Scientist: The surface this binder covers on the target, a DUF1330 domain-containing protein from Mycobacteriaceae, is mostly helical, with an alanine-rich stretch beside a more polar region. The binder is a 64-residue minibinder.

The target sequence: MSSSLGPTAEQFGALAARPADAPVVMVNLLKFKTPGGLESYRRYGLEVAPHLERVGATVRYAGTAPAYVIGDGERPWWDAILIVEYPTPQAFIDMVSTPEYAKVHEHRAAGLDRGDLIATSAWSLADS

The starting binder: SPPPAGMTEAQQRSFLRSFNRLARGYREKKAAGELTPDEERYVLEYLEPFREILAYFGVELKID

Structure prediction before any mutation:
């Protein structure tokens, strides 16, 4: 399997072990192929939408043109950020665990030089 | 809430349910002649890294 498919078995297991009744917010850090990667990734966006809807996932934010305000280096390695909330870890797993996801996977992979997918949980600074 | 220590038995069952569903879907579509080459490639490449760990949990993936 190409490196762009995503998780190792260990990474997927760790996702599945997160609290089952809590949302997971996925941070996508995306480096587009040149030329044409953004267009391919846009096609993925159109094709993934029914799958996101099926599992109750919501795009919370999409951003581009990153620049350091604090940090080292000339610029961040990624071109865009996409933040998607899934109602549970199982919702994400269910979404990708079907043969019908093949076309979506293909178009995602075709658009990216690199795509990190990072699971996070809500953090309330007021409760610390 | 306690620190993560791994999956509970309930979480393990839920996790394995998705892979069992995927494997069953694959076999059913293949038997019916409805599996596209792209779907087959996706399923087989998706499942292969997990074959050994799923066997540890008593799940045999009968890919064909």
């Amino acid at each position: 399997m190409s490196s762009s498919l995503g998780p190792t078995a260990e990474q997927f297991g760790a996702l599945a072990a997160r609290p089952a009744d809590a949302p997971v917010v996925m941070v996508n850090l995306l480096k587009f192929k040149t030329p044409g990667g953004l267009e391919s990734y846009r096609r993925y966006g159109l094709e993934v939408a029914p799958h996101l809807e099926r599992v109750g996932a919501t795009v919370r934010y999409a951003g581009t043109a990153p620049a350091y305000v604090i940090g080292d280096g000339e610029r961040p390695w990624w071109d865009a950020i996409l933040i998607v909330e899934y109602p549970t870890p199982q919702a994400f797993i269910d979404m990708v665990s079907t043969p019908e996801y093949a076309k979506v996977h293909e178009h995602r992979a075709a658009g990216l030089d690199r795509g990190d997918l990072i699971a996070t949980s809500a953090w309330s600074l007021a409760d610390s | 809430s306690p620190p993560p220590a791994g999956m509970t038995e309930a979480q393990q069952r839920s996790f394995l349910r998705s892979f069992n569903r995927l494997a069953r879907g694959y076999r059913e579509k293949k038997a019916a002649g409805e599996l596209t080459p792209d779907e087959e490639r996706y399923v087989l490449e998706y499942l292969e890294p997990f074959r050994e760990i799923l066997a540890y949990f008593g799940v045999e993936l009968k890919i064909d």

Colleague: The structures and outcomes we discuss are all computed predictions, untested by experiment.

Scientist: Does changing binder Phe50 to Met make the association less stable?

Colleague: No, it is predicted to become far more stable. In the binder's second helix, Phe50 touches target Thr8, Ala9 and Phe12, while Met keeps only Phe12. The binder shifts, bringing its Tyr46 against target Pro7 and its Pro49 against target Ala9. A flexible hydrophobic chain may allow better seating than a rigid ring. Met50 carries forward.

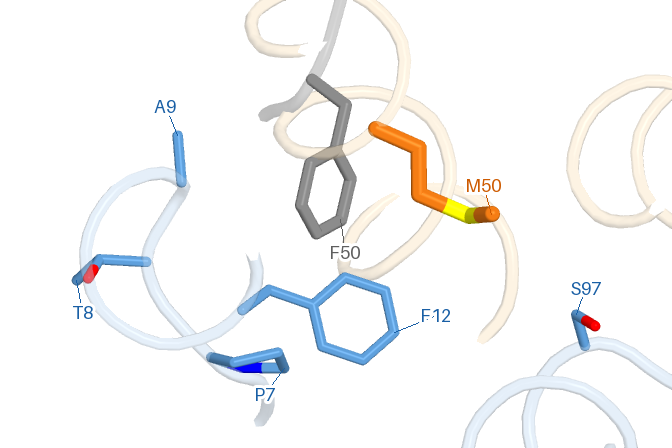
Binder Phe50 (gray) to Met (orange), with target residues including Ala9 and Phe12 in blue. Throughout, dashed lines are the polar contacts of just the one model drawn; the text goes by what most predictions agree on, which may be fewer bonds.

Scientist: Is Glu39 to Lys a gain-of-affinity substitution?

Colleague: No, predicted affinity falls sharply. This second-helix residue keeps its contact with target Lys103 and adds Ala102. Placing a positive charge beside the target's lysine probably causes repulsion, so Glu39 stays.

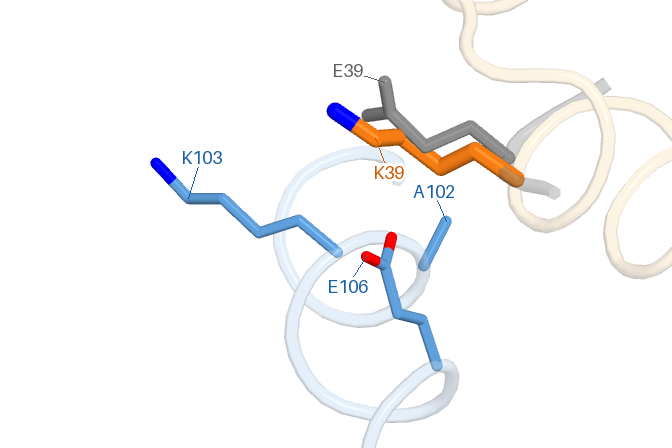
Binder Glu39 to Lys, with target Ala102, Lys103 and Glu106.

Scientist: What is the expected affinity change for the Pro3 to Ile variant?

Colleague: None to speak of. In the binder's opening loop, Pro3 grazes target Ala9 and Glu10, whereas Ile rests against Ala9. That small hydrophobic contact apparently adds little, and Pro3 remains.

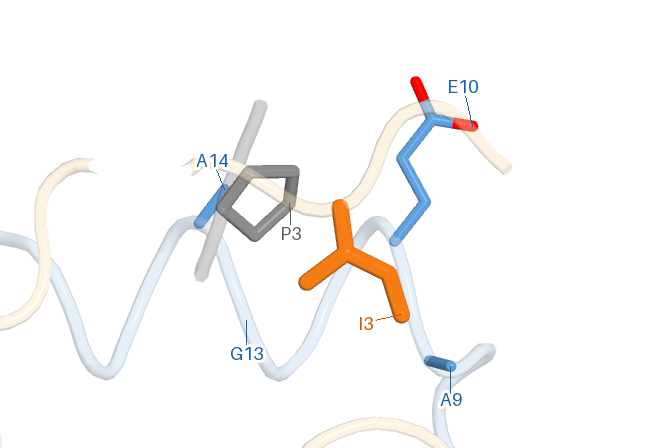
Binder Pro3 to Ile, with target Ala9 and Glu10.

Scientist: If we change Pro49 to Ala, should we expect the binder to improve?

Colleague: No, expect a decline. Both residues touch target Ala9 from the second helix, so the local contact does not explain it. Proline restricts the backbone and may maintain a useful helix shape. It stays.

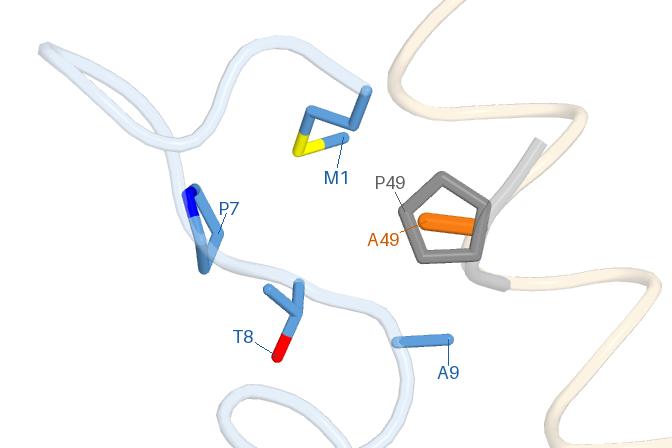
Binder Pro49 to Ala, with target Pro7, Thr8 and Ala9.

Scientist: Give me a call on Phe15 to Leu: keep, cut, or indifferent?

Colleague: Keep; predicted binding improves. From the first helix, Phe15 meets target Phe12, Ala16 and Ile93, while Leu meets only Phe12. A smaller side chain that is still hydrophobic may fit this nonpolar patch more comfortably. Leu15 joins Met50 in the best design so far.

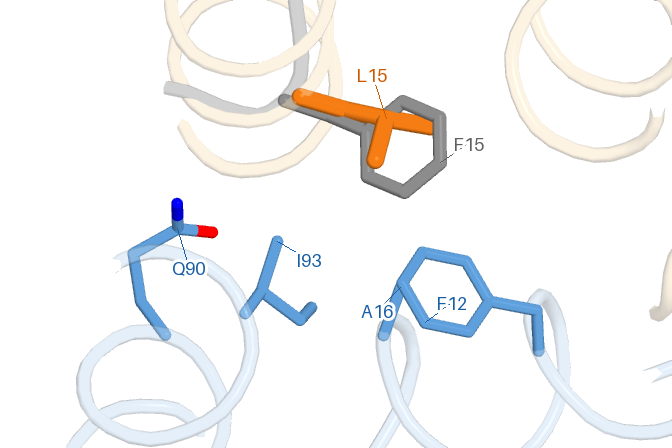
Binder Phe15 to Leu, with target Phe12, Ala16 and Ile93.

Scientist: With Leu15 in place, is Pro49 to Ala an upgrade?

Colleague: No, it is a predicted downgrade. Ala still reaches target Ala9, but binder Leu15 loses target Phe12, and binder Gln11 loses its hydrogen bond to the backbone of target Ala16. The effect seems to spread to the first helix. Pro49 is retained.

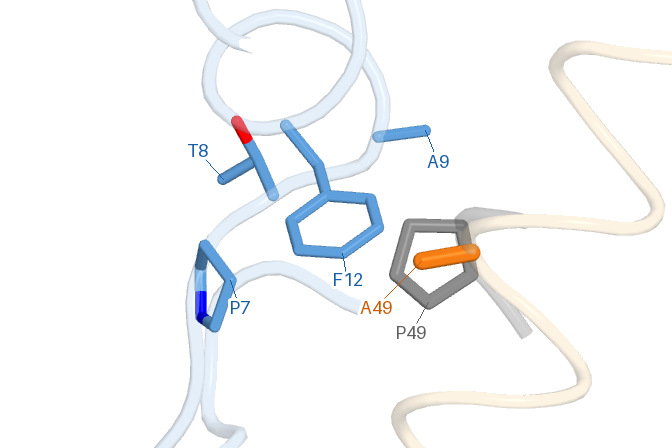
Binder Pro49 to Ala, with target Ala9 and Phe12.

Scientist: Does Glu39 to Met destabilize the association?

Colleague: No, modelled stability is about the same. Glu39 now touches target Ala102 and lies near the like-charged Glu106; Met contacts target Lys103 and Glu106. Unlike lysine, it brings no positive charge toward Lys103, which may explain the tolerance. Glu39 stays.

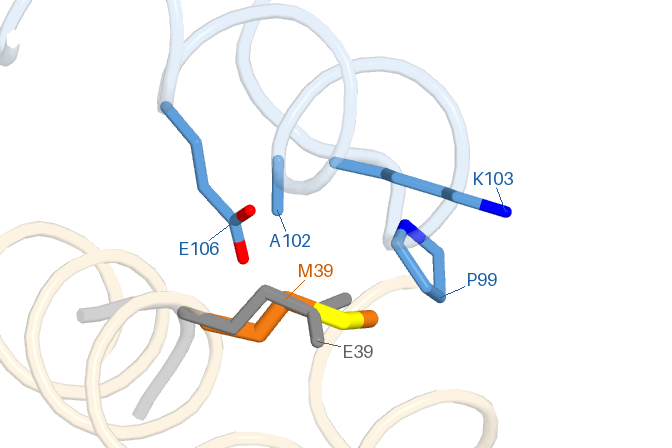
Binder Glu39 to Met, with target Ala102, Lys103 and Glu106.

Scientist: Does Ser14 to Ile gain affinity?

Colleague: No, it reduces predicted affinity. Either residue touches target Gln90 from the first helix, but with Ile, binder Ser18 loses its hydrogen bond to that glutamine. A branched hydrophobe may disturb this polar spot, so Ser14 remains.

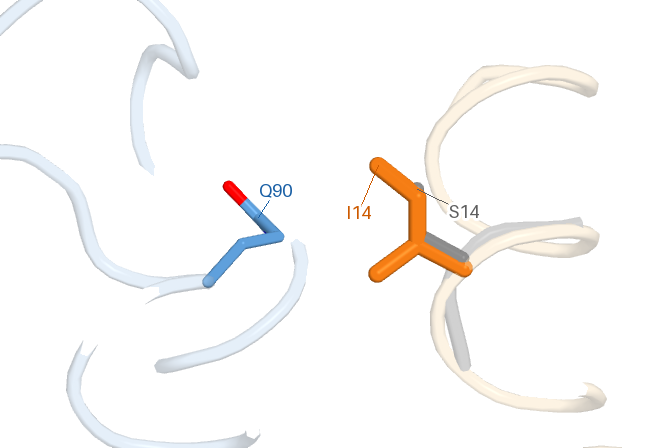
Binder Ser14 to Ile, with target Gln90.

Scientist: What affinity change is expected for Leu15 to Gln?

Colleague: A decrease. Gln keeps target Phe12, adds Ala16 and Ile93, and hydrogen-bonds to Gln90. Burying a polar amide among nonpolar groups may cost more than those contacts return. Leu15 stays, outperforming both Phe and Gln despite touching less of the target.

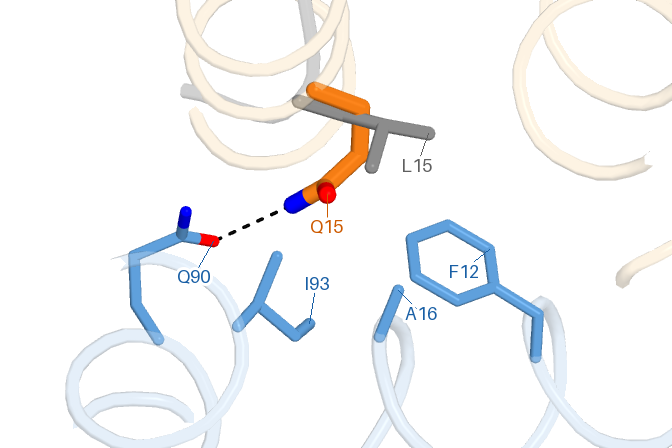
Binder Leu15 to Gln, with target Phe12, Ala16, Gln90 and Ile93.

Scientist: Should we expect improvement from Leu22 to His?

Colleague: No, expect a large decline. Leu22, in the first helix, lies against target Ser97 and Pro99. His trades Pro99 for Thr98, while binder Leu15 loses target Phe12 and binder Gln11 loses its bond to target Ala16. The polar ring may unseat the helix. Leu22 is kept.

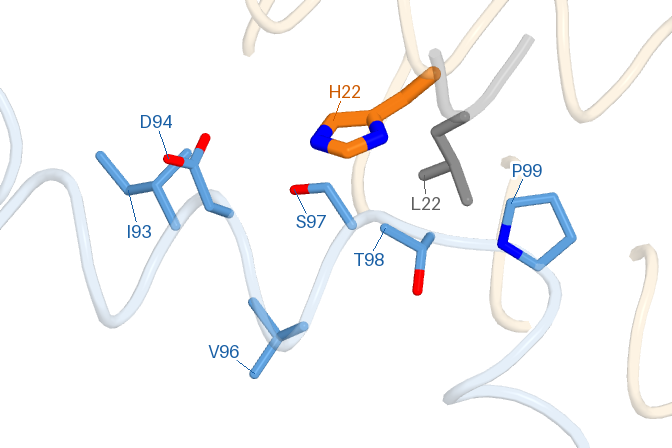
Binder Leu22 to His, with target Ser97, Thr98 and Pro99.

Scientist: Keep, cut, or indifferent on Arg21 to Val?

Colleague: Indifferent; predicted binding is flat. This first-helix arginine forms a salt bridge with target Asp94 and touches Pro99. Val keeps only Pro99, suggesting the bridge contributes little, as is common where water competes for the charges. Arg21 remains.

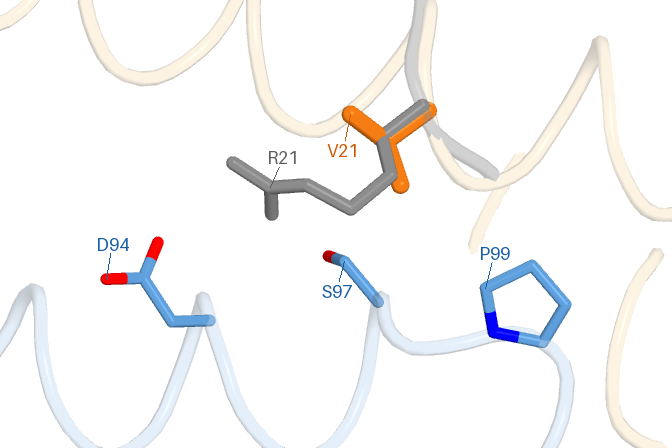
Binder Arg21 to Val, with target Asp94 and Pro99.

Scientist: Is Glu45 to Ala an upgrade over the best design so far?

Colleague: No, the prediction is a sideways move. From the second helix, Glu45 touches target Leu5 and Gly6 and hydrogen-bonds to the Gly6 backbone. Ala retains only Leu5, but binder Tyr46 picks up Gly6, perhaps compensating. Glu45 stays.

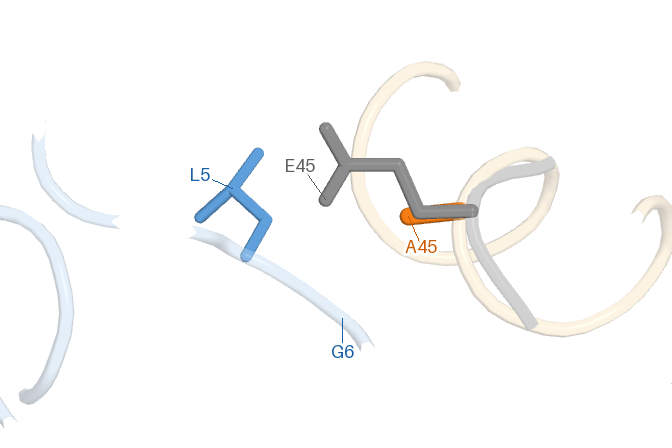
Binder Glu45 to Ala, with target Leu5 and Gly6.

Scientist: Does Gln11 to Met make the complex less stable?

Colleague: Yes, computed stability drops. Gln11, in the first helix, hydrogen-bonds to the target backbone at Ala16 and Arg18. Met touches target Ala16 and Gln90 without replacing those bonds, and binder Ser18 loses its bond to Gln90. Those polar losses are the likely cause, and Gln11 is retained.

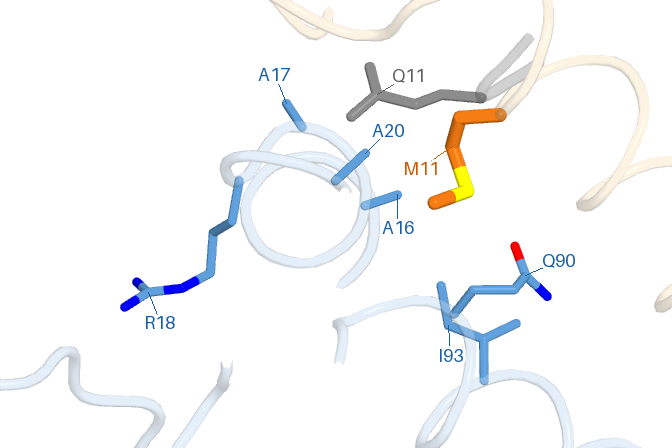
Binder Gln11 to Met, with target Ala16, Arg18 and Gln90.

Scientist: Is Ala23 to Arg a gain-of-affinity substitution?

Colleague: No, predicted affinity is unchanged. Neither residue makes lasting contact with the target from this first-helix position, so the added charge presumably has no partner there. Ala23 stays.

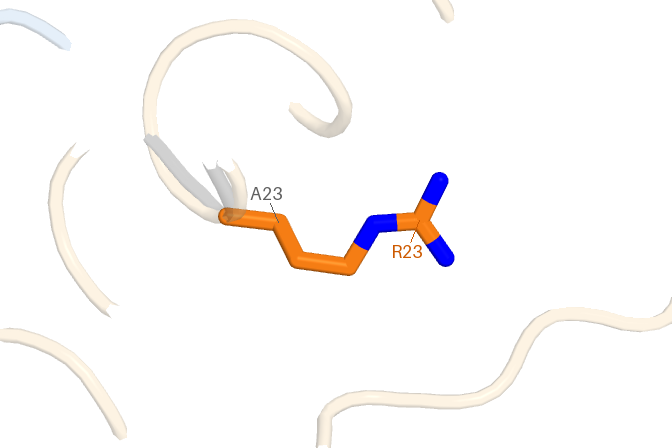
Binder Ala23 to Arg, with no target residue close enough to show.

Scientist: What is the expected affinity change for Pro4 to Tyr?

Colleague: An increase. In the opening loop, Pro4 touches target Gly13 and Ala14. Tyr spans target Ala9, Glu10 and Gly13, and binder Pro3 settles against target Glu10 and Ala14. The small alanine and glycine probably leave a shallow surface that a broad ring covers well. Tyr4 carries forward.

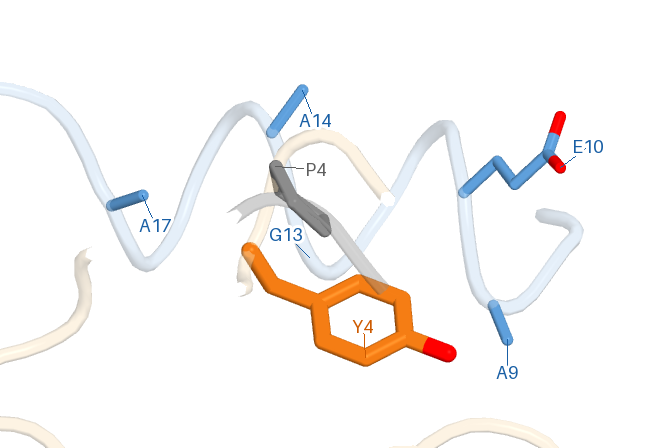
Binder Pro4 to Tyr, with target Ala9, Glu10, Gly13 and Ala14.

Scientist: If we introduce Pro49 to Ala alongside Tyr4, should the binder improve?

Colleague: No, a decline is expected. Pro49 rests on target Ala9, whereas Ala only brushes Pro7, Thr8 and Ala9. Binder Tyr4 also loses target Ala9, and binder Glu45 loses target Gly6. This again suggests that proline positions other residues, and it stays.

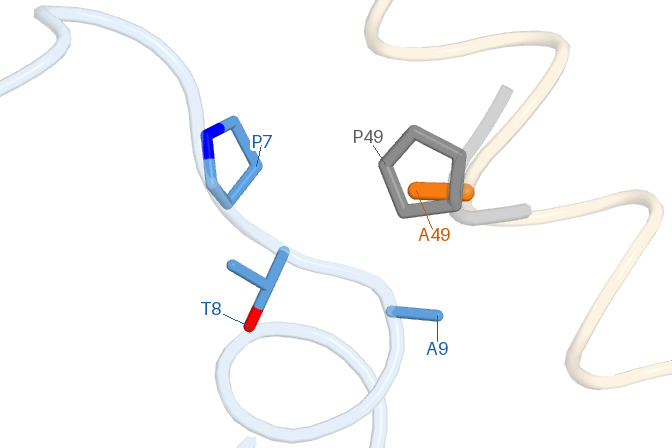
Binder Pro49 to Ala, with target Pro7, Thr8 and Ala9.

Scientist: Which design ranks best overall?

Colleague: The one combining Phe50 to Met, Phe15 to Leu and Pro4 to Tyr. It is predicted to bind far better than the start, with a confidently modelled interface.

Its sequence: SPPYAGMTEAQQRSLLRSFNRLARGYREKKAAGELTPDEERYVLEYLEPMREILAYFGVELKID

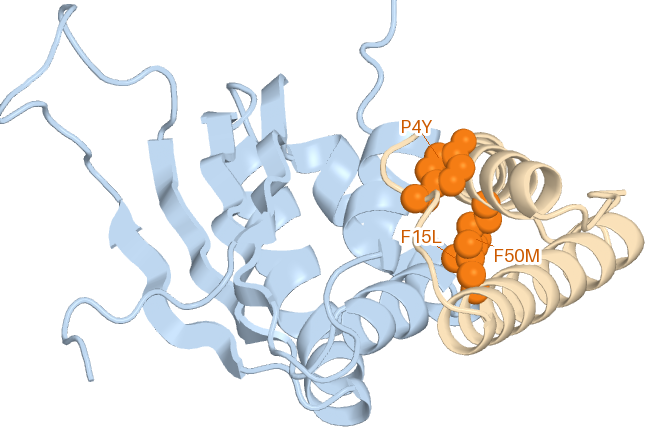
The final complex, with the target pale blue, the binder pale orange, and binder Tyr4, Leu15 and Met50 as orange spheres.

Scientist: What does this target want from a binder?

Colleague: The predictions favor nonaromatic hydrophobes, Leu15 and Met50, against target Phe12, and a broad ring at binder position 4 over target Ala9 and Gly13. They also favor the binder's Gln11 for hydrogen bonds to the target backbone, a small polar Ser14, a hydrophobic Leu22 and a rigid Pro49. Binder Tyr42 and Tyr46 make broad contact around target Val96, though no variant tests them. Binder positions 3, 21, 23 and 45 tolerate the substitutions tried.

The predictions argue most strongly against lysine at binder position 39, beside target Lys103, and histidine at binder position 22. They also disfavor a polar amide at 15, a branched hydrophobe at 14, alanine at 49, and trading the hydrogen bonds at 11 for hydrophobic contact.